Target, precorrin-3B synthase from Actinomycetes: MPDAARTRRDRCPGVLRPWSADDGLLVRLRLVGGRLPADSLLALTNVSEEYGTGRVHVTGRANLQLRGLPGDRGNLLPEVRRALEETGLLPSPTHELVRNIMVSPCTGQQATGGGRADLRPLASQLDTMLCSVPRRAELPGRFLFVLDDGRGDLLDRSCDLGLVALDERLAQLRLGEDWGPVLPLDEAPAALLRFADEFLDRRGQGPTAPWHVAELTEPLAEPSPPDTRLPRPSPPLPYGPVPGGGFHMRITDRGLGRDAVEDLTGRASDAGHGELVVTPWRGALVPGEAR

Starting minibinder, 85 residues: HPDLLRLIDRDMDRFRRRIDGNHDPEEITREFRRVSRNLIREVDRRVRGVDREILDALRDQVEDHREFDDDDYWIVKTLLRELAR

Here is the predicted structure of the unmutated complex.
């Protein structure tokens, strides 16, 4: 059934488009590369304790999820929405559903090994540029950017658009199931978004429009051969202590309660940076101390 | 359809427990599809005049070529339960 047309719009949830589950409203809060301030996670925990289940869940795309939230006619109560906005985790309400950017969680952490480029600035730039163009909010909620910093830990993840760093200066783009051009990393955000704009041109409008690059009848560009410098796939980051003084906490399907969030925030404070990375392996990483 | 609702809840809950601690996205996605396809078949078979629009939405969600994400669990469970009421 490879070319069957899609018959329904995507149903990906967000703060402005929650999902009505039996026990209340469910929202997803999107993080760029899974990265967030520890204080924002604590603030989100406060929202969950006051209005929801009291737990904060993570997703396989390295995002956060709250459940059991109160609503009216399928929308969050205004006070809940305001509380979520105050966490700092909804920086672009117009683009919240499309800010789907996965990044190698340990990027920039030299002691963990394997990374070839620090993708944190690139990921931030991609998000800013994505949110700066109103039309890009029309991307499907399942559309995914995957940025591998060269360690190969996201190489086996499917994507719509992405890249794998070859070294500190170059990356090879991923275009759906094909490889794209090799180009400088500092040009990659613009190139990725030109391809996203092209996808929007080709997908059209309406309930049968493609969700994914791979559903297009023709590739976005002539496929390139995979570059010989591409890494082999590498396994998920193990839970527990991480080289360089970091810590990868496992998060079960029960989610994080206050004690676990306070453990993470304490570790981030002790490491001197106050940041956390939700990983695509159902965990939260406290990066090691920066030198 | 109380029996069907119980089946949906039981099988979806078993799926969630089975994937806890699993980091292989391909294996998780295969298991999700297996469980979901079976539940879709049971609903289609047992519910007279089943809502075809909801069934099609379920199939779109389950058969999407993108890897399983936790939103998929909640969306699919909710839609299955909607059909079974």
């Amino acid at each position: 059934m490879p070319d069957a047309a899609r018959t329904r719009r995507d149903r990906c949830p967000g703060v402005l488009r929650p999902w009505s589950a039996d026990d209340g409203l469910l929202v997803r809060l999107r993080l760029v590369g899974g990265r967030l301030p520890a204080d924002s996670l604590l603030a989100l925990t406060n929202v969950s304790e006051e209005y929801g289940t009291g737990r904060v869940h993570v997703t396989g795309r390295a995002n956060l999820q709250l459940r059991g939230l109160p609503g009216d006619r399928g929308n969050l109560l205004p006070e809940v929405r305001r509380a979520l906005e105050e966490t700092g985790l909804l920086p672009s309400p117009t683009h919240e559903l499309v800010r789907n950017i996965m990044v190698s969680p340990c990027t920039g952490q030299q002691a963990t090994g394997g990374g070839r480029a620090d993708l944190r600035p690139l990921a931030s730039q991609l998000d800013t540029m994505l949110c700066s163009v109103p039309r890009r909010a029309e991307l499907p909620g399942r559309f995914l950017f995957v940025l591998d910093d060269g360690r190969g830990d996201l190489l086996d993840r499917s994507c719509d658009l992405g890249l794998v760093a070859l070294d500190e200066r170059l990356a090879q783009l991923r275009l759906g199931e094909d490889w794209g051009p090799v180009l400088p990393l500092d040009e990659a955000p613009a190139a990725l978004l030109r391809f996203a704009d092209e996808f929007l041109d080709r997908r059209g409008q309406g309930p049968t429009a493609p969700w994914h690059v791979a559903e297009l009848t023709e590739p976005l560009a002539e496929p390139s051969p995979p570059d010989t410098r591409l890494p082999r796939p590498s396994p998920p980051l193990p839970y527990g202590p991480v080289p360089g003084g970091g810590f990868h906490m496992r998060i079960t399907d029960r989610g994080l309660g206050r004690d676990a969030v306070e453990d993470l925030t304490g570790r981030a404070s002790d490491a001197g940076h106050g940041e956390l990375v939700v990983t695509p392996w159902r965990g939260a990483l406290v990066p090691g101390e920066a030198r | 359809h109380p029996d069907l609702l119980r089946l949906i809840d039981r099988d979806m809950d078993r799926f969630r427990r089975r994937i806890d601690g699993n980091h292989d996205p391909e294996e998780i996605t295969r298991e999700f599809r297996r469980v979901s396809r079976n539940l879709i078949r049971e609903v289609d078979r047992r519910v007279r005049g089943v809502d075809r629009e909801i069934l099609d939405a379920l199939r779109d969600q389950v058969e999407d070529h993108r890897e399983f994400d936790d939103d998929d669990y909640w969306i699919v469970k909710t839609l299955l339960r909607e059909l079974a009421r």

The site is rich in arginine, including target R28, R61, R67, R142, R157 and R282, with nonpolar surface at W19, L26, W211 and W281. The binder meets it mainly through helices 1, 3 and 4, the loop after helix 1, and the largely acidic stretch leading into helix 4.

All structures and binding effects here are computed, not measured. Each mutant is built on and compared with the reference, the best design so far.

## Mutant 1: R16Y+D60E

Binder R16, in helix 1, forms a salt bridge with target D253 but lies near the positive target R67. Binder D60, in helix 3, contacts target R6, T7 and R8. Placed in the starting design, R16Y+D60E shifts predicted binding favorably and becomes the reference.

Y16 hydrogen-bonds to target R67 and still rests against D253, while E60 lies along target R6 to R8. Relief of charge repulsion may explain the gain, though this pair alone cannot separate the substitutions.

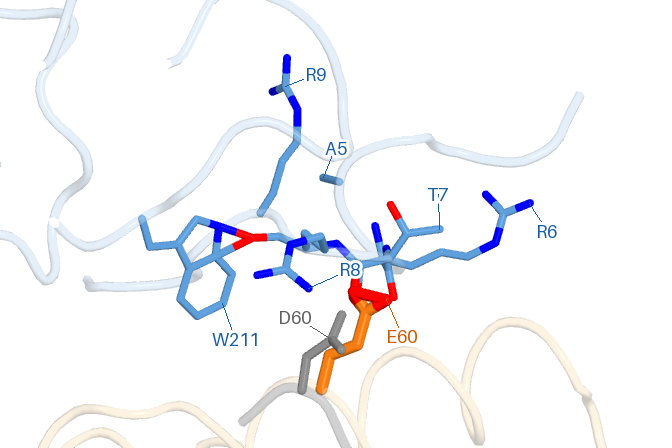
D60E beside target R6, T7 and R8, with the old side chain gray, the new one orange and target residues blue. The close-ups each come from a single predicted structure, whose polar contacts are dashed; a bond that most other predictions lack is treated as absent in the text.

## Mutant 2: E60D

Binder E60 hydrogen-bonds to the backbone of target T7 and R8. The reversion E60D is worth a look because it leaves predicted binding about the same.

D60 keeps both backbone bonds, so either acid seems to serve, which points to R16Y as the likelier source of the earlier gain. The reference keeps E60.

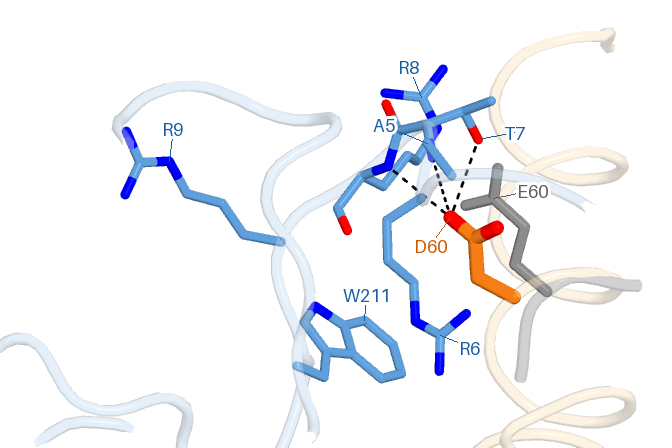
E60D beside target R6, T7, R8 and W211.

## Mutant 3: D69S

Binder D69, just before helix 4, pairs with target R28 and lies against R61. The modelled interface after D69S is plausibly less stable.

Serine only grazes target R61 and R142, and the salt bridge is gone. This cluster of arginines probably favors a negative charge, and D69 stays.

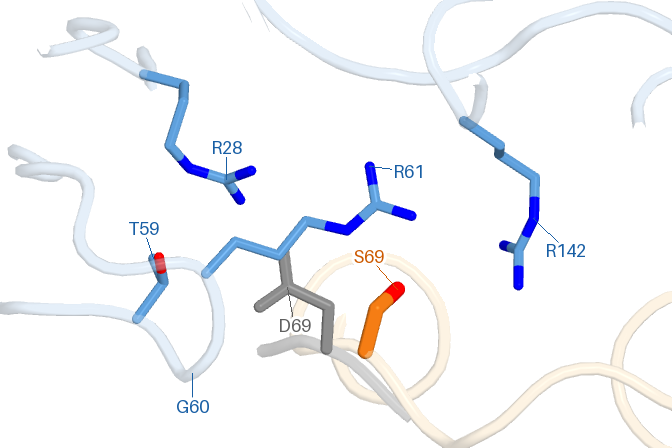
D69S among target R28, R61 and R142.

## Mutant 4: E67D

In the same binder loop, E67 forms a salt bridge with target R157 and a hydrogen bond to the S158 backbone. Under E67D, predicted affinity hardly moves.

The shorter acid loses target R157 but bonds more extensively with S158, which may compensate. E67 is retained.

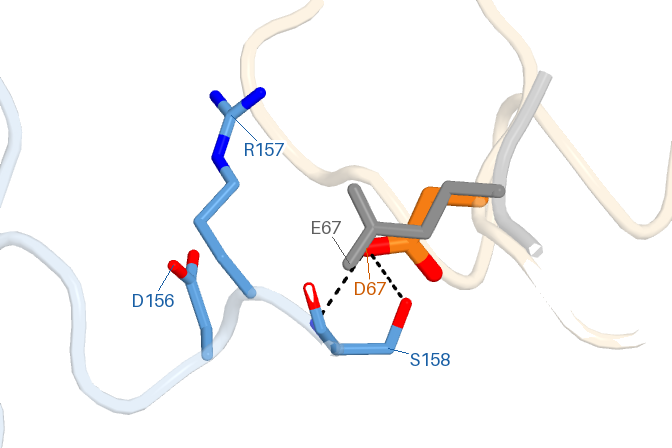
E67D beside target D156, R157 and S158.

## Mutant 5: D20Y

Binder D20, in helix 1, touches target T252 and D253, placing two acids close together. Following D20Y, the binder is predicted to bind more strongly.

The ring lies against target I251, T252, D253 and R282, and Y20 hydrogen-bonds to R282 and the V58 backbone. Better packing, new polar bonds and less repulsion could all contribute. Y20 joins the reference.

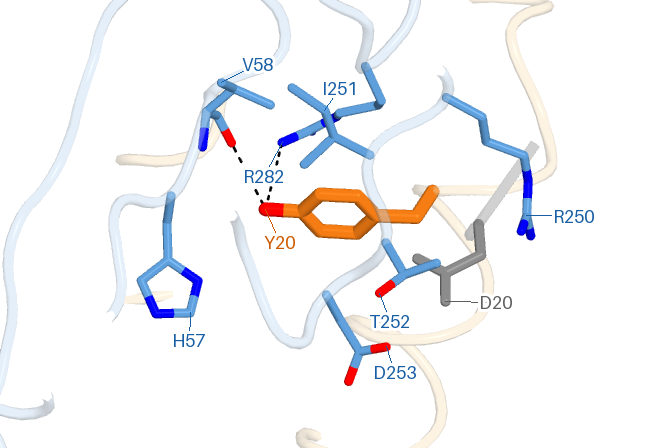
D20Y among target V58, I251, T252, D253 and R282.

## Mutant 6: W74K

Binder W74, in helix 4, sits against target W19, A21, L26 and R67. The W74K mutant is expected to associate far less readily than the reference.

Of those partners, lysine keeps only W19. A thin, charged chain probably cannot cover this largely nonpolar patch as an indole ring does. W74 stays.

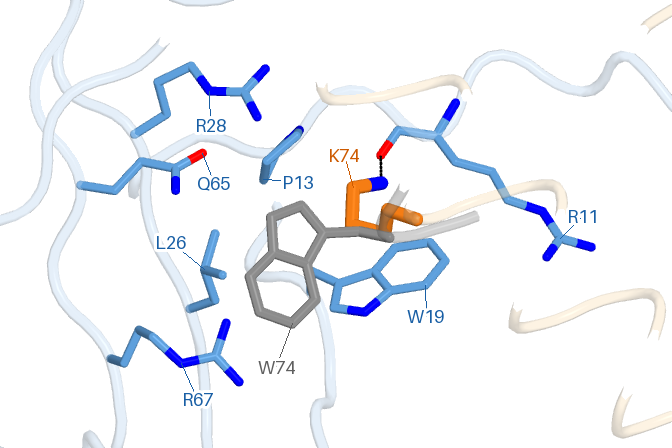
W74K among target W19, L26 and R67.

## Mutant 7: I75S

The next binder residue, I75, rests on target R11 and W19. Placed in the reference, I75S leaves computed binding about where it was and is not kept.

Serine only brushes target R9 and W19, while binder D71 gains a salt bridge to target R142. Either the isoleucine packing contributes little or the new bridge offsets its loss.

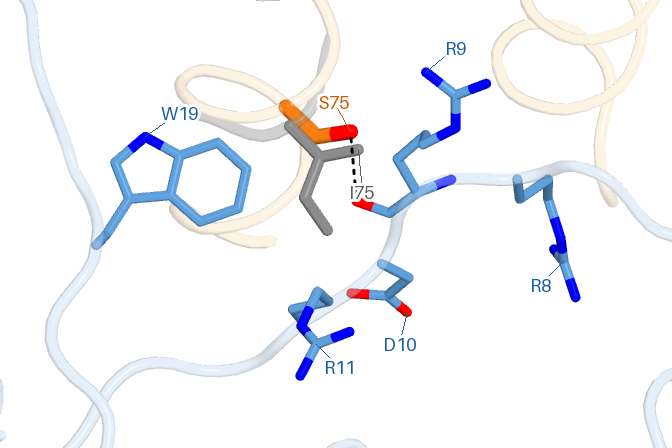
I75S near target R9, R11 and W19.

## Mutant 8: D72N

Binder D72, in helix 4, forms a salt bridge with target R142. D72N is of interest because removing this charge scarcely moves predicted binding.

Asparagine has little contact with target R142, but binder Q61 picks up a hydrogen bond to that arginine, perhaps standing in for the bridge. The reference keeps D72.

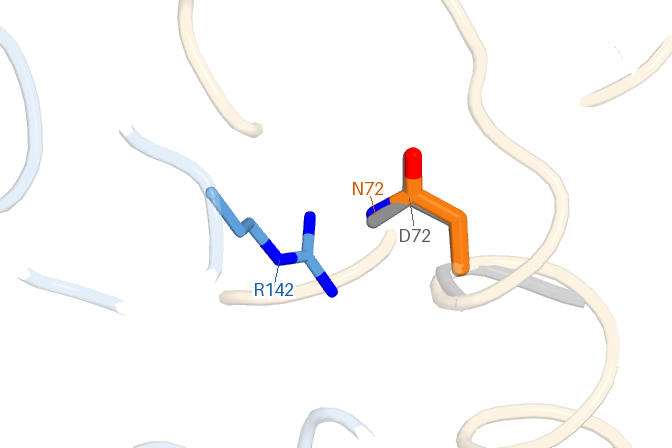
D72N beside target R142.

## Mutant 9: I19W+R66D

Binder I19, in helix 1, leans on target R282, while binder loop residue R66 has no consistent partner in this reference. After I19W+R66D, the modelled interface is plausibly much less stable, and the pair is dropped.

Neither new residue settles against the target, and binder Y20 and H23 lose some of their contacts with target R282 and W281. The bulky tryptophan may disturb that region, but the charge reversal could also be responsible.

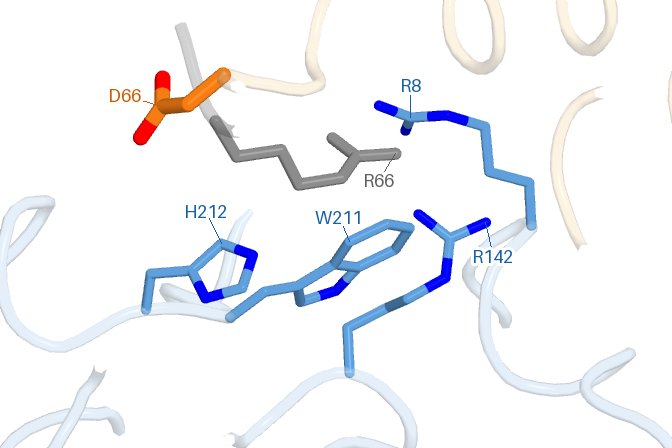
R66D with target R8, R142, W211 and H212.

## Mutant 10: Y16W+D71H

Binder Y16 now only skims target Q65, D253 and R282. Binder D71, in helix 4, touches target C12 and pairs with R28. Under Y16W+D71H, computed affinity is essentially unmoved, and neither is adopted.

W16 grazes target D253, and H71 rests on target C12 and P13. Binder D69 takes over the salt bridge to target R28, which may cushion the lost charge.

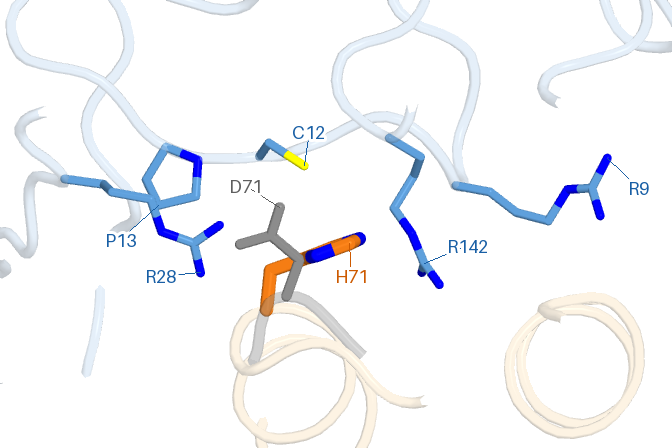
D71H near target C12, P13 and R28.

## Mutant 11: E82R

Binder E82, late in helix 4, makes no lasting contact with the target. Following E82R, the binder is expected to bind more strongly, and R82 enters the reference.

Arginine only brushes target S20, so its direct contacts do not explain the gain. One possibility is a better charge match with target D22, which already pairs with binder R81 and R85.

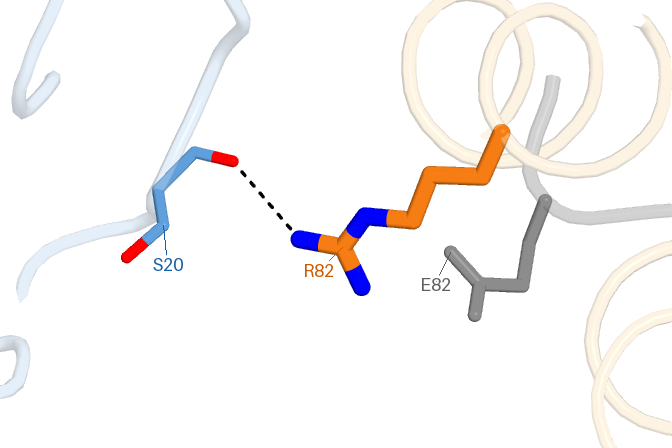
E82R near target S20.

## Mutant 12: H23N+H65M

Binder loop residue H23 lies against target P236, W281 and R282 and hydrogen-bonds to Y239. Binder H65, in the loop before helix 4, touches target R142 and W211 and bonds to H212. The H23N+H65M mutant is predicted to associate less readily than the reference.

N23 keeps only target P236 and W281, and M65 finds no stable partner. Losing either ring and its hydrogen bond could account for the decline. Both histidines stay.

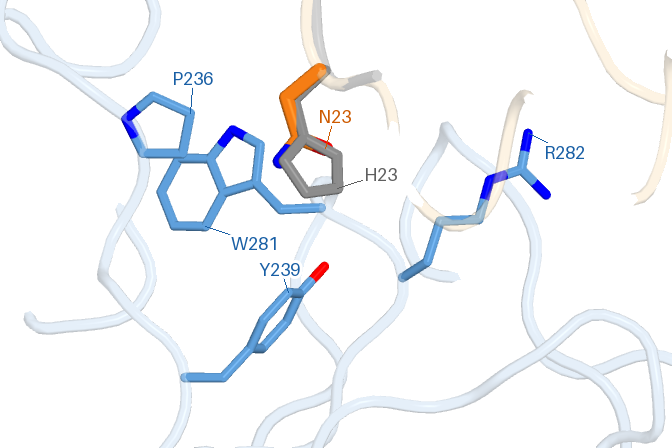
H23N among target P236, Y239, W281 and R282.

## Mutant 13: Y16F+F68G

In this reference, binder Y16 hydrogen-bonds to target R67 and touches D253, while binder loop residue F68 only skims target R142 and R282. Introducing Y16F+F68G shifts predicted binding very unfavorably, so neither is kept.

F16 lacks the hydroxyl for that bond, and G68 makes a backbone hydrogen bond to target R61 as neighboring loop contacts rearrange. Since position 16 tolerates tryptophan in mutant 10, a loop loosened by glycine is a reasonable suspect, though F68G is not tested alone.

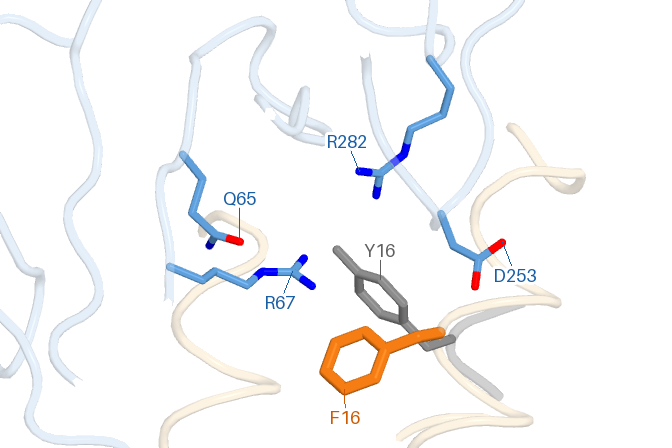
Y16F near target Q65, R67, D253 and R282.

## Mutant 14: E53D

Binder E53, in helix 3, has no persistent target contact in the reference. E53D is worth noting because it leaves modelled binding about the same.

D53 is equally unengaged and carries the same charge, so the target probably sees little difference. E53 remains.

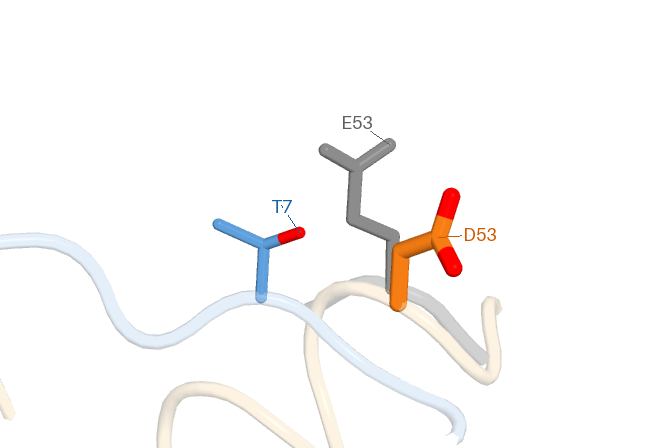
E53D with target T7.

## Mutant 15: R66A+E67F

Binder R66 now forms a salt bridge with target E177, and binder E67 engages target R142, R157 and S158. The computed interface after R66A+E67F is plausibly far less stable, and the reference stands.

A66 barely reaches target H212 and E215, while F67 lies on target S158, C159 and H212. That packing apparently cannot replace the lost salt bridges, though the cost cannot be assigned to either substitution. Hydrogen bonds from binder Y20 also shift.

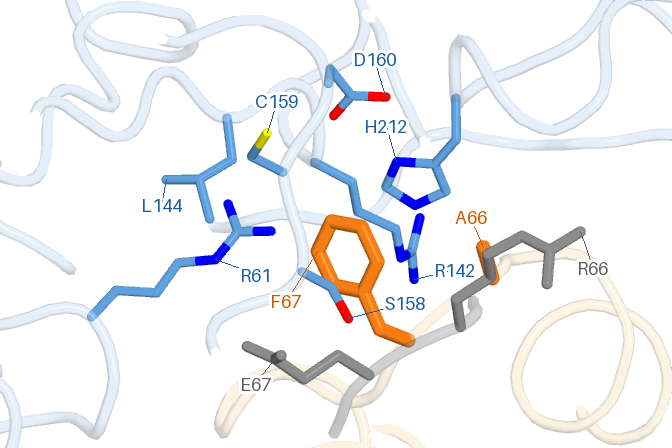
R66A+E67F near target R142, S158, C159 and H212.

## Mutant 16: H23M+P25N

Binder H23 contacts target P236, Y239, W281 and R282, and binder P25, in helix 2, rests on target D156 and R157. Under H23M+P25N, predicted affinity moves downward, and the pair is set aside.

M23 makes no lasting contact, and N25 keeps only target R157. Together with mutant 12, this suggests that histidine suits position 23, although both mutants carry a second substitution.

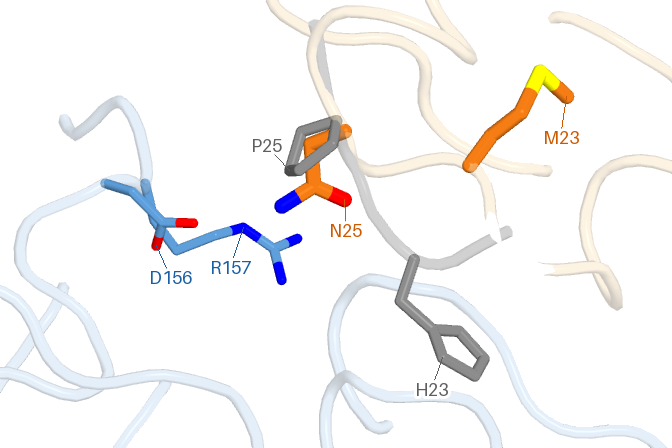
H23M+P25N near target D156 and R157, with the old binder laid onto the new pose.

## Best design and target preferences

The best design is mutant 11, which carries R16Y+D20Y+D60E+E82R and is predicted to bind far better than the start.

Its sequence: HPDLLRLIDRDMDRFYRRIYGNHDPEEITREFRRVSRNLIREVDRRVRGVDREILDALREQVEDHREFDDDDYWIVKTLLRRLAR

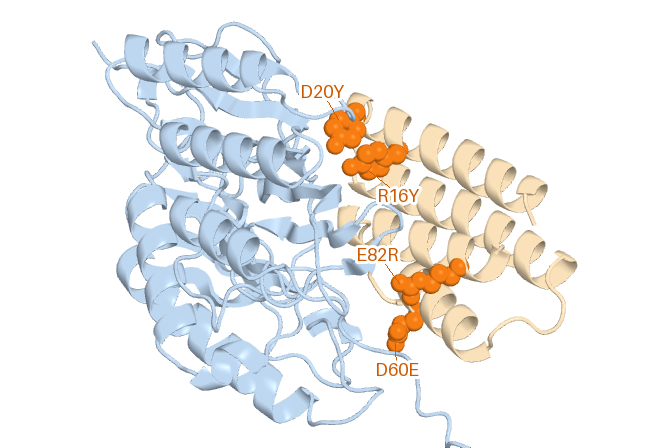
The whole final complex, with the target pale blue, the binder pale orange and side chains that differ from the start as orange spheres.

The predictions favor a binder that combines aromatic packing with acids facing the target's arginines. Single substitutions give the clearest support: tryptophan at binder position 74 against target L26 and R67, tyrosine at 20 beside target I251 and R282, aspartate at 69 near target R28 and R61, and arginine over glutamate at 82.

Paired substitutions suggest, less firmly, an aromatic residue at binder position 16, histidine at 23, and an intact loop from H65 to F68. Either acid serves at 53, 60 and 67, while 72 tolerates asparagine and 75 serine.

The predictions disfavor lysine at binder position 74, serine at 69 and aspartate at 20. They also argue for caution at 66 to 68, since every pair that removes R66 or F68 is predicted to bind far more weakly.